Mutating a minibinder against a DGC domain protein

The surface this binder covers, on a DGC domain containing protein from Bacillota, runs from a loop and strand near the start of the chain across the end of one helix and along the side of another. The binder, 82 residues long, lays its first and third helices over it.

Target sequence: MEENRSIEQGLIYLVACSGACSNFGQLSARVMSRLGKEKYGKPFCLAGLGAHLPRFIERGKQGSFIVIDGCPQQCALKTVEHAGMKSVKSIVIAQLGVEKKTGSFEISPEEVERVFEQVRRLLNEEADLHSLSEA

Starting binder: NSLFKFRKTNAKIHQRRLLKRAKKLLKKAKSGKTKKKAKKLIKKLKALKKKIKKVTEDNIDAISDEADDLLDFDIDLIEEIN

Here is the predicted structure of the unmutated complex.
Amino acid sequence: MEENRSIEQGLIYLVACSGACSNFGQLSARVMSRLGKEKYGKPFCLAGLGAHLPRFIERGKQGSFIVIDGCPQQCALKTVEHAGMKSVKSIVIAQLGVEKKTGSFEISPEEVERVFEQVRRLLNEEADLHSLSEA
Amino acid sequence: NSLFKFRKTNAKIHQRRLLKRAKKLLKKAKSGKTKKKAKKLIKKLKALKKKIKKVTEDNIDAISDEADDLLDFDIDLIEEIN
């Protein structure tokens, strides 16, 4: 019975890529904000983890991270891992059919909605897997 | 439905972790003032546990906000003891 216990998640935090050079940074942030508004987790400051600020490290230890990266470099995921935090899901927007637009910061509401829905679906599958009522 | 169940389970785990830490902080506390704060945190966390057992979709946001406040309280105690 004990060996069948799923991974304990506790508090769920959300972090997003801070990419400055393309639409991926803004899109990642907007998707994270929508996830937070829909209560999939609590938005968390990635920079606080990157700087290893003691208060951010201590808060982060109390939970697990859902990481929204823009590109395959996965800078946000690497930041989370370097800080010693636990990631439970890592998503790369480029892998969801989003075209990179260097120097563009205009984000289509339709694209935000499409990407958010794809991410939400992936997270709902994760929530089902961690529910004790899921057999 | 599944998001609510996920949030409820996570809240239970979070409260359990916070309570365990608060009890450790009480043992580490050197001053009577710090011990009193740790006891206050423990009392609030025990009350939160009862609220989480009866949580509904209507009040889970408020319970999450209370848990966030208690996390800040816990961190304040850690900083005071260190």

Every structure and every effect on binding here comes from computation, and nothing is measured. Each candidate carries mutations in the binder and is compared with the parent, the best design up to that point.

Problem: What does p.Arg7Gln do in the first helix?

Solution: It is predicted to weaken binding greatly. Binder Arg7 rests against target Lys39, and with glutamine there is no reliable pose. Arginine's long side chain may supply packing that matters despite the neighbouring positive charge.

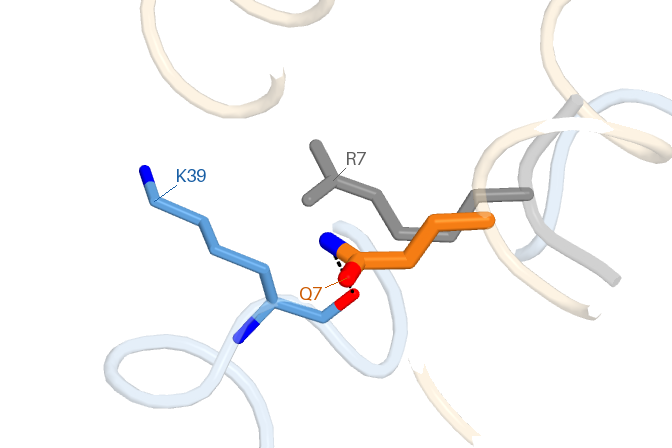
The p.Arg7Gln site beside target Lys39, with the old side chain gray, the new one orange and target residues blue. Only one of the repeated predictions is pictured each time, with dashes for its possible hydrogen bonds; the text counts only contacts that most of the models share.

Problem: How does p.Arg7Ala/p.Leu71Val fare?

Solution: Predicted binding is much weaker, and the placement is uncertain. Alanine removes most of the side chain that meets target Lys39, while valine shortens a third-helix residue lying against target Arg59 and Gln62. Either could contribute.

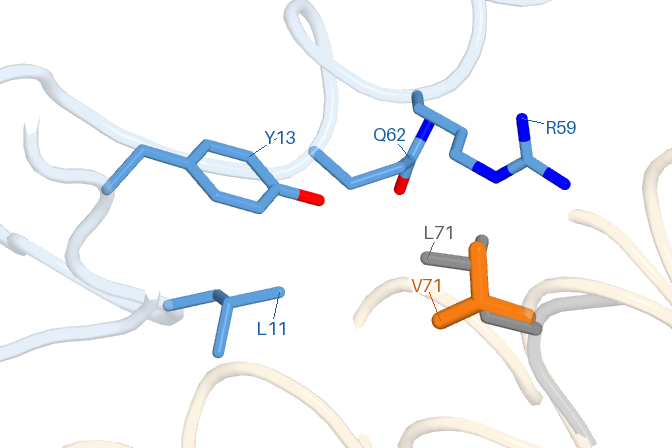
The p.Leu71Val mutation, overlaid on the parent's pose, near target Arg59 and Gln62.

Problem: What happens with p.Asp72Phe in the third helix?

Solution: This candidate comes out far behind in the prediction, without a dependable pose. Aspartate forms a salt bridge with target Arg59. Phenylalanine cannot, which suggests this spot needs an acid.

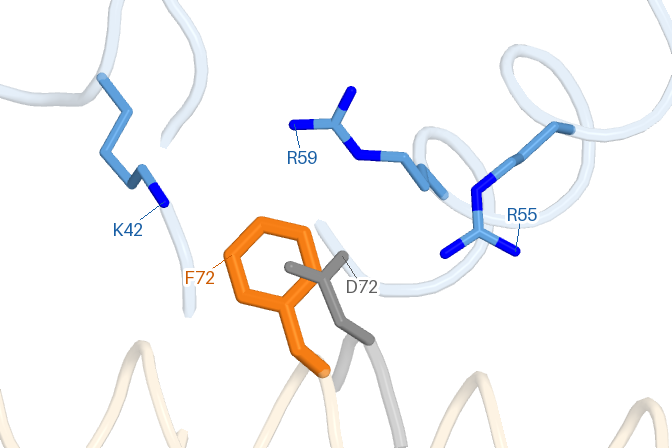
The p.Asp72Phe site with target Lys42, Arg55 and Arg59.

Problem: What about p.Ile13Trp/p.Asp61Ala?

Solution: The pair is predicted to be very damaging and leaves the docking unresolved. Binder Ile13 sits on the target loop at Glu8 and Gly10, where tryptophan may be too bulky. Binder Asp61 only grazes target Lys39, but alanine removes its charge, so neither mutation can be singled out.

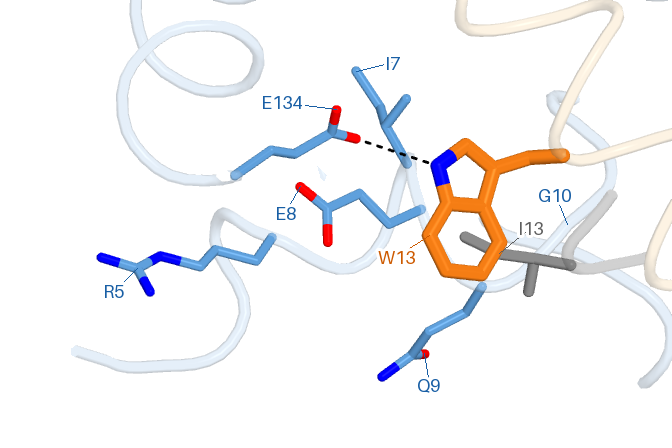
The p.Ile13Trp site beside target Glu8, Gln9 and Gly10.

Problem: How does p.Leu3Asp affect the start of the first helix?

Solution: Predicted binding is reduced, and no trustworthy pose emerges. Leucine lies against the ring of target Tyr40. A short, charged aspartate is probably a poor partner for that aromatic surface.

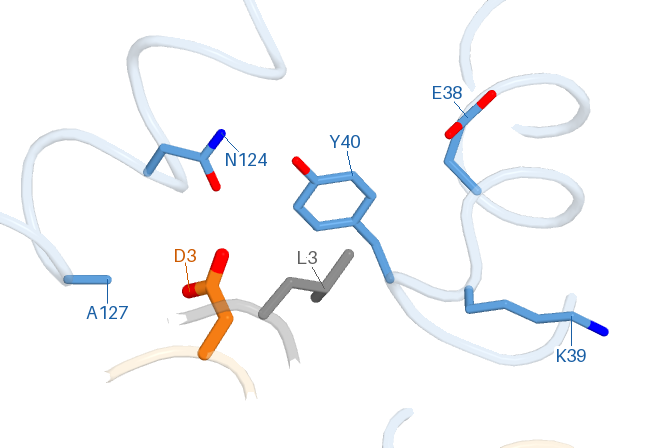
The p.Leu3Asp site with target Glu38, Lys39 and Tyr40.

Problem: What follows from p.Leu71Lys/p.Asp72Glu?

Solution: Predicted binding is essentially unchanged, so the parent stays. Lysine trades leucine's packing on target Arg59 and Gln62 for a hydrogen bond to target Tyr13, though it approaches the like charge of target Lys42. Glutamate keeps the salt bridge to target Arg59 and also pairs with target Arg55. The gains and losses may cancel.

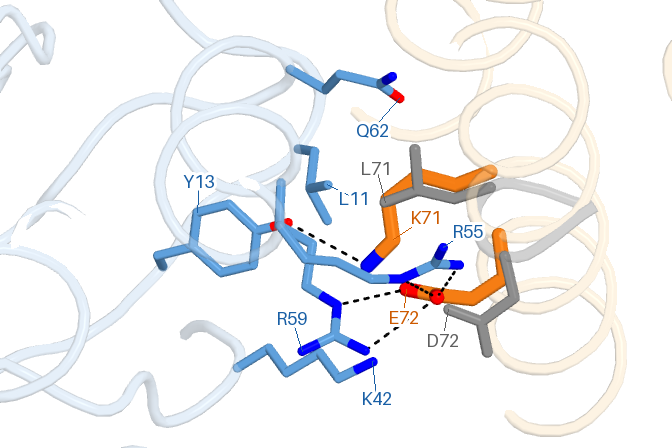
The p.Leu71Lys/p.Asp72Glu sites with target Tyr13, Lys42, Arg55 and Arg59.

Problem: What is the effect of p.Arg7Glu?

Solution: Binding is predicted to weaken sharply. An acid might seem a natural replacement for the arginine beside target Lys39, yet the complex cannot be placed with confidence. As with glutamine, losing arginine's reach may matter more than easing charge repulsion.

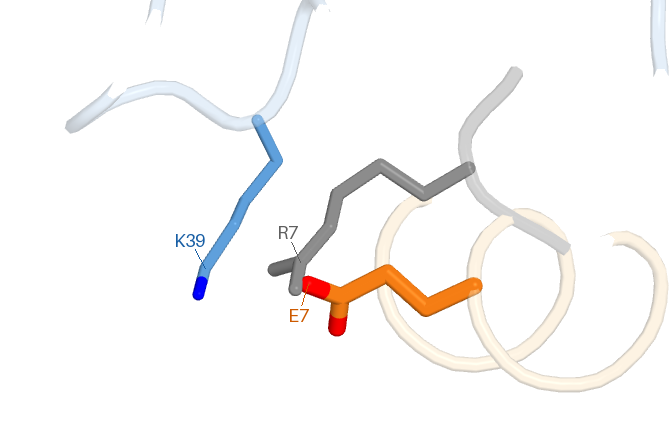
The p.Arg7Glu site beside target Lys39.

Problem: Where does p.Arg17Leu/p.Ile75Asp land?

Solution: It falls far behind in the prediction, with no settled pose. Leucine cannot keep the first helix's salt bridge to target Glu8, although it removes a like charge near target Lys86. Aspartate replaces a hydrophobic side chain lying across target Arg55, Glu58 and Arg59. Both losses are plausible causes.

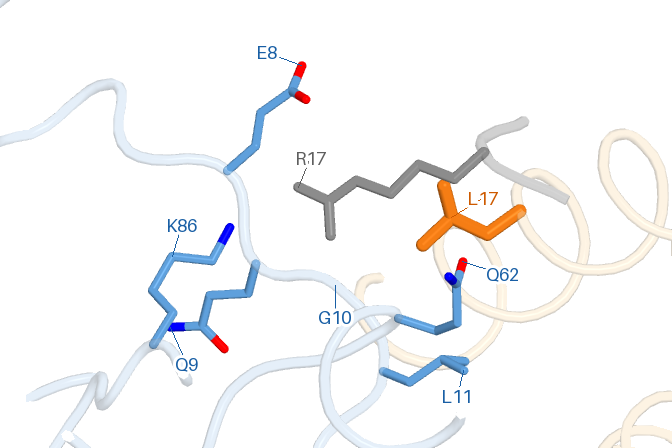
The p.Arg17Leu site with target Glu8, Gln62 and Lys86.

Problem: What does p.Asp61Lys do in the third helix?

Solution: It is predicted to be severely damaging, and the pose is doubtful. Aspartate's marginal contact with target Lys39 hardly explains so large an effect. Reversing the charge beside that lysine may repel the target.

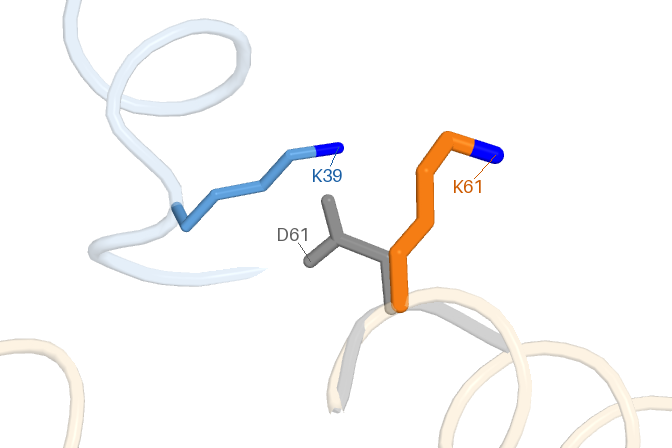
The p.Asp61Lys mutation, overlaid on the parent's pose, near target Lys39.

Problem: How does p.Phe6Pro/p.Glu79Gln compare?

Solution: Predicted binding is greatly reduced, with no convincing arrangement of the chains. Proline removes a ring that lies on target Gln9 and Ile12, and may distort the first helix. Glutamine removes the charge that pairs the third helix's end with target Arg55. Their effects cannot be separated.

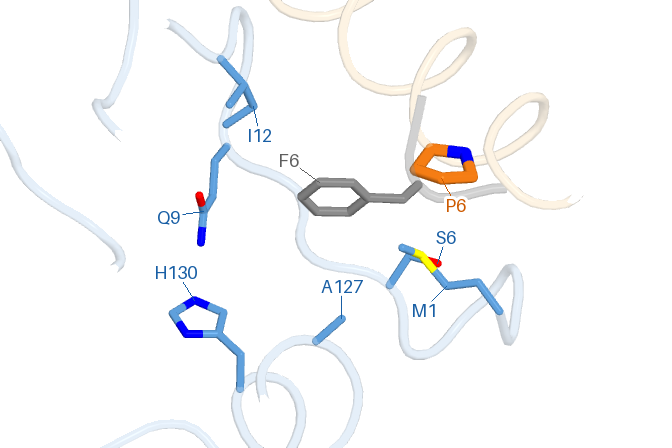
The p.Phe6Pro site with target Gln9, Ile12, Ala127 and His130.

Problem: What comes of p.Asp74Phe in the third helix?

Solution: It is predicted to strengthen binding and becomes the parent. Neither side chain touches the target consistently. Elsewhere, binder His14 gains packing and hydrogen bonds with target Gln62, while binder Phe6 leaves target Gln9. The effect seems indirect, perhaps through a change in how the helices sit.

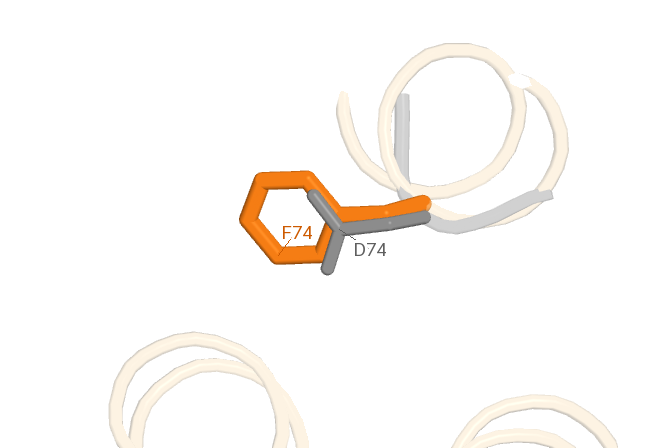
The p.Asp74Phe site, with no target residue close enough to draw.

Problem: What happens with p.Arg7Phe/p.Ile75Lys?

Solution: Predicted binding is far weaker, and the geometry is uncertain. The arginine against target Lys39 is lost again, while lysine puts a positive charge where isoleucine meets target Arg55 and Arg59. Repulsion is plausible, but replacing binder Arg7 could suffice.

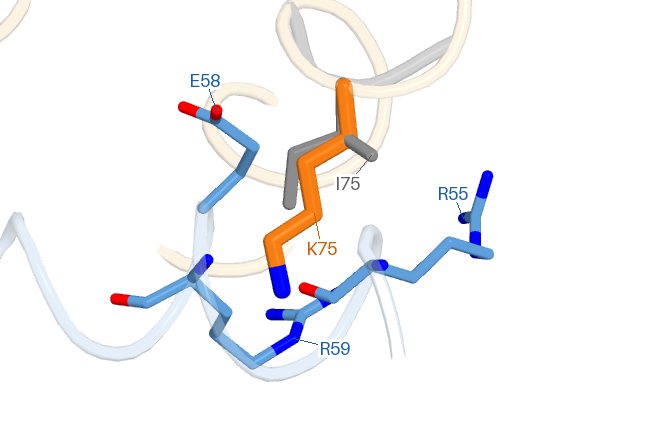
The p.Ile75Lys mutation, overlaid on the parent's pose, with target Arg55, Glu58 and Arg59.

Problem: What does p.Leu3His/p.Phe6Trp do to the first helix?

Solution: The pair is predicted to be advantageous and is carried forward. Histidine keeps leucine's contact with target Tyr40 and adds a hydrogen bond to the backbone of target Glu38. Tryptophan stays on target Ile12 but exchanges phenylalanine's contacts with target Ala127 and His130 for Tyr40. Binder Arg17 also gains a hydrogen bond to the backbone of target Lys61. Gathering rings around the tyrosine may help, though the credit belongs to the pair.

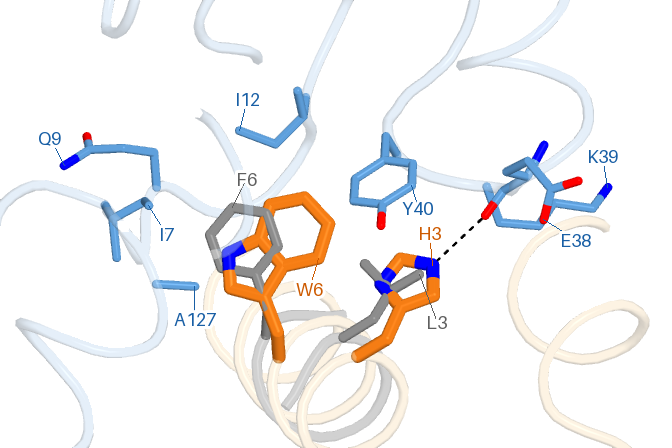
The p.Leu3His/p.Phe6Trp sites with target Ile12, Glu38 and Tyr40.

Problem: How does p.Gln15Ile/p.Ile75Val fare?

Solution: Predicted binding is improved, making this the parent. Position 15, in the first helix, has no lasting target contact before or after. Valine covers target Arg55, Glu58 and Arg59 as isoleucine does. The contacts do not explain the gain or show which mutation supplies it.

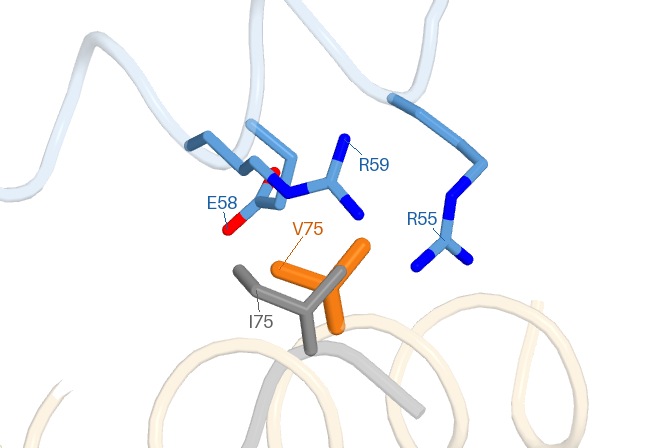
The p.Ile75Val site with target Arg55, Glu58 and Arg59.

Problem: What about p.Ile13Val/p.Ser64Glu?

Solution: The pair is predicted to be tolerated, with no real gain, and is not kept. Valine retains isoleucine's contact with target Gly10 and adds Glu8. In the third helix, glutamate just brushes target Lys39, where serine has no regular contact. Binder Arg17 gains a hydrogen bond to target Gln62, but binder Arg7 comes near the like charge of target Lys39.

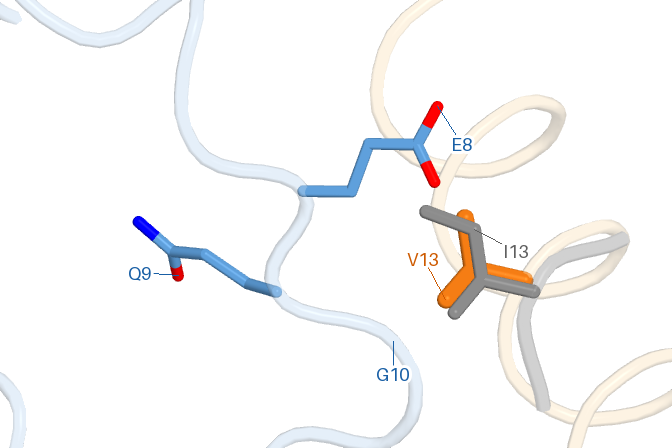
The p.Ile13Val site with target Glu8, Gln9 and Gly10.

Problem: What is the effect of p.Ser2Tyr/p.Glu79Lys?

Solution: This candidate comes out behind in the prediction. Unlike the parent's serine, tyrosine settles against target Ala127 and Ser131, hydrogen bonding to the Ala127 backbone. Lysine, however, loses glutamate's packing and salt bridge with target Arg55. That loss probably outweighs the new contacts, although neither mutation is tested alone.

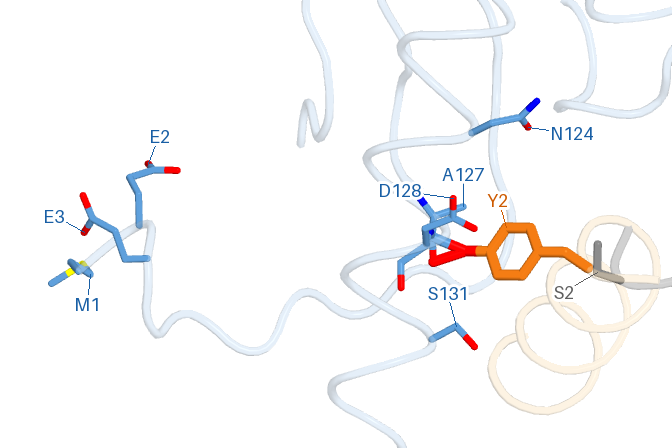
The p.Ser2Tyr site with target Ala127, Asp128 and Ser131.

Problem: Where does p.Lys8Ala/p.Ile13Val land?

Solution: Predicted binding is about the same, and the parent remains. Neither lysine nor alanine at first-helix position 8 engages the target steadily, and valine takes over isoleucine's contact with target Gly10.

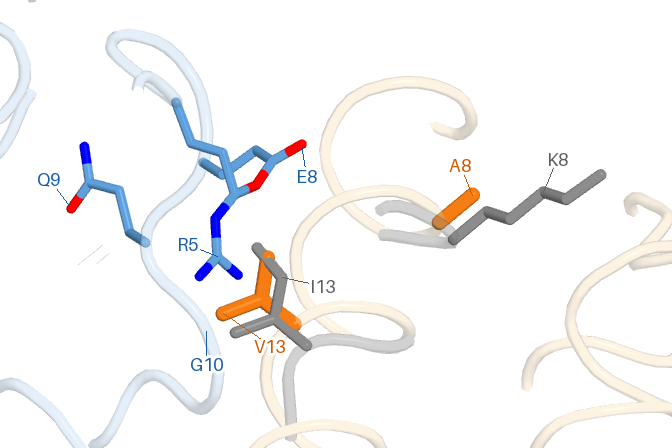
The p.Lys8Ala/p.Ile13Val sites near target Arg5, Glu8 and Gly10.

Problem: What does p.Ile13Val do alone?

Solution: It is predicted to be tolerated, without displacing the parent. Valine keeps the contact with target Gly10 and also touches Gln9. Isoleucine's extra methyl group apparently adds little against this loop.

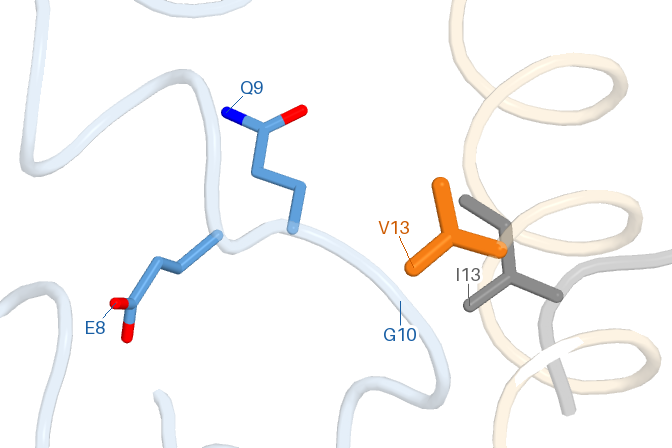
The p.Ile13Val site beside target Glu8, Gln9 and Gly10.

Problem: What follows from p.Arg21Met/p.Leu71Gln?

Solution: The pair is predicted to weaken binding substantially. Methionine, in the first helix, rests on target Gln62 but loses arginine's hydrogen bond to it and the salt bridge to target Glu58. Glutamine keeps leucine's packing on target Gln62 and adds hydrogen bonds to it and to target Tyr13. Meanwhile, binder His14 loses its hold on target Gln62. Disruption of this polar network is a likely cause, though either mutation could be responsible.

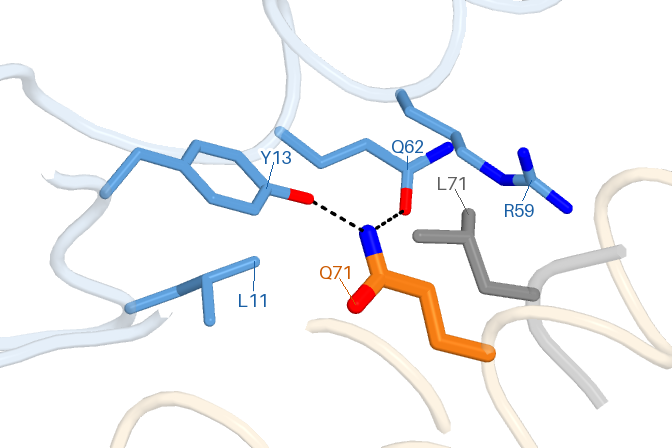
The p.Leu71Gln site with target Leu11, Tyr13, Arg59 and Gln62.

The best design overall is p.Leu3His/p.Phe6Trp/p.Gln15Ile/p.Asp74Phe/p.Ile75Val. Its predicted binding is far stronger than the starting design's, and its interface is modelled with confidence.

Final binder: NSHFKWRKTNAKIHIRRLLKRAKKLLKKAKSGKTKKKAKKLIKKLKALKKKIKKVTEDNIDAISDEADDLLDFFVDLIEEIN

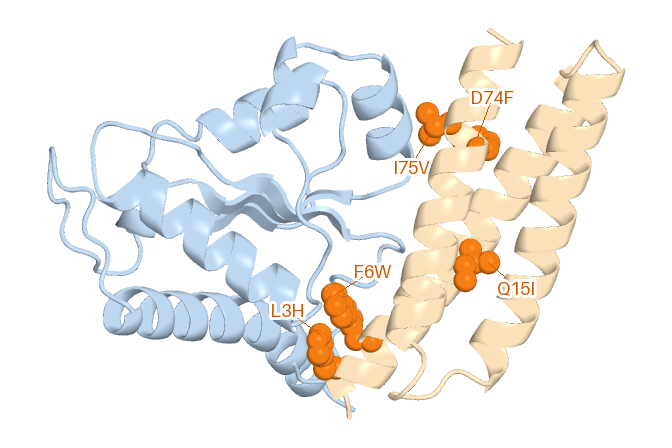
The final complex, with the target pale blue, the binder pale orange and side chains that differ from the start as orange spheres.

On the binder's first helix, the predictions favor histidine at 3 together with tryptophan at 6, set around target Tyr40 and Ile12. They favor arginine at 7 against target Lys39, and isoleucine or valine at 13 over target Gly10. His14, Arg17 and Arg21 of the binder supply hydrogen bonds around target Gln62, with Arg21 also pairing with target Glu58.

On the third helix, the predictions favor acids at 72 and 79 facing target Arg59 and Arg55, alongside the untested Asp76, with a small branched hydrophobic residue at 75. Phenylalanine at 74 is predicted to help without a steady contact of its own.

The predictions argue against replacing binder Arg7, or placing aspartate at 3, lysine at 61 or phenylalanine at 72. With less certainty, since these changes come in pairs, they also discourage proline at 6, tryptophan at 13, a charge at 75, and giving up the binder's Arg17, Arg21 or Glu79.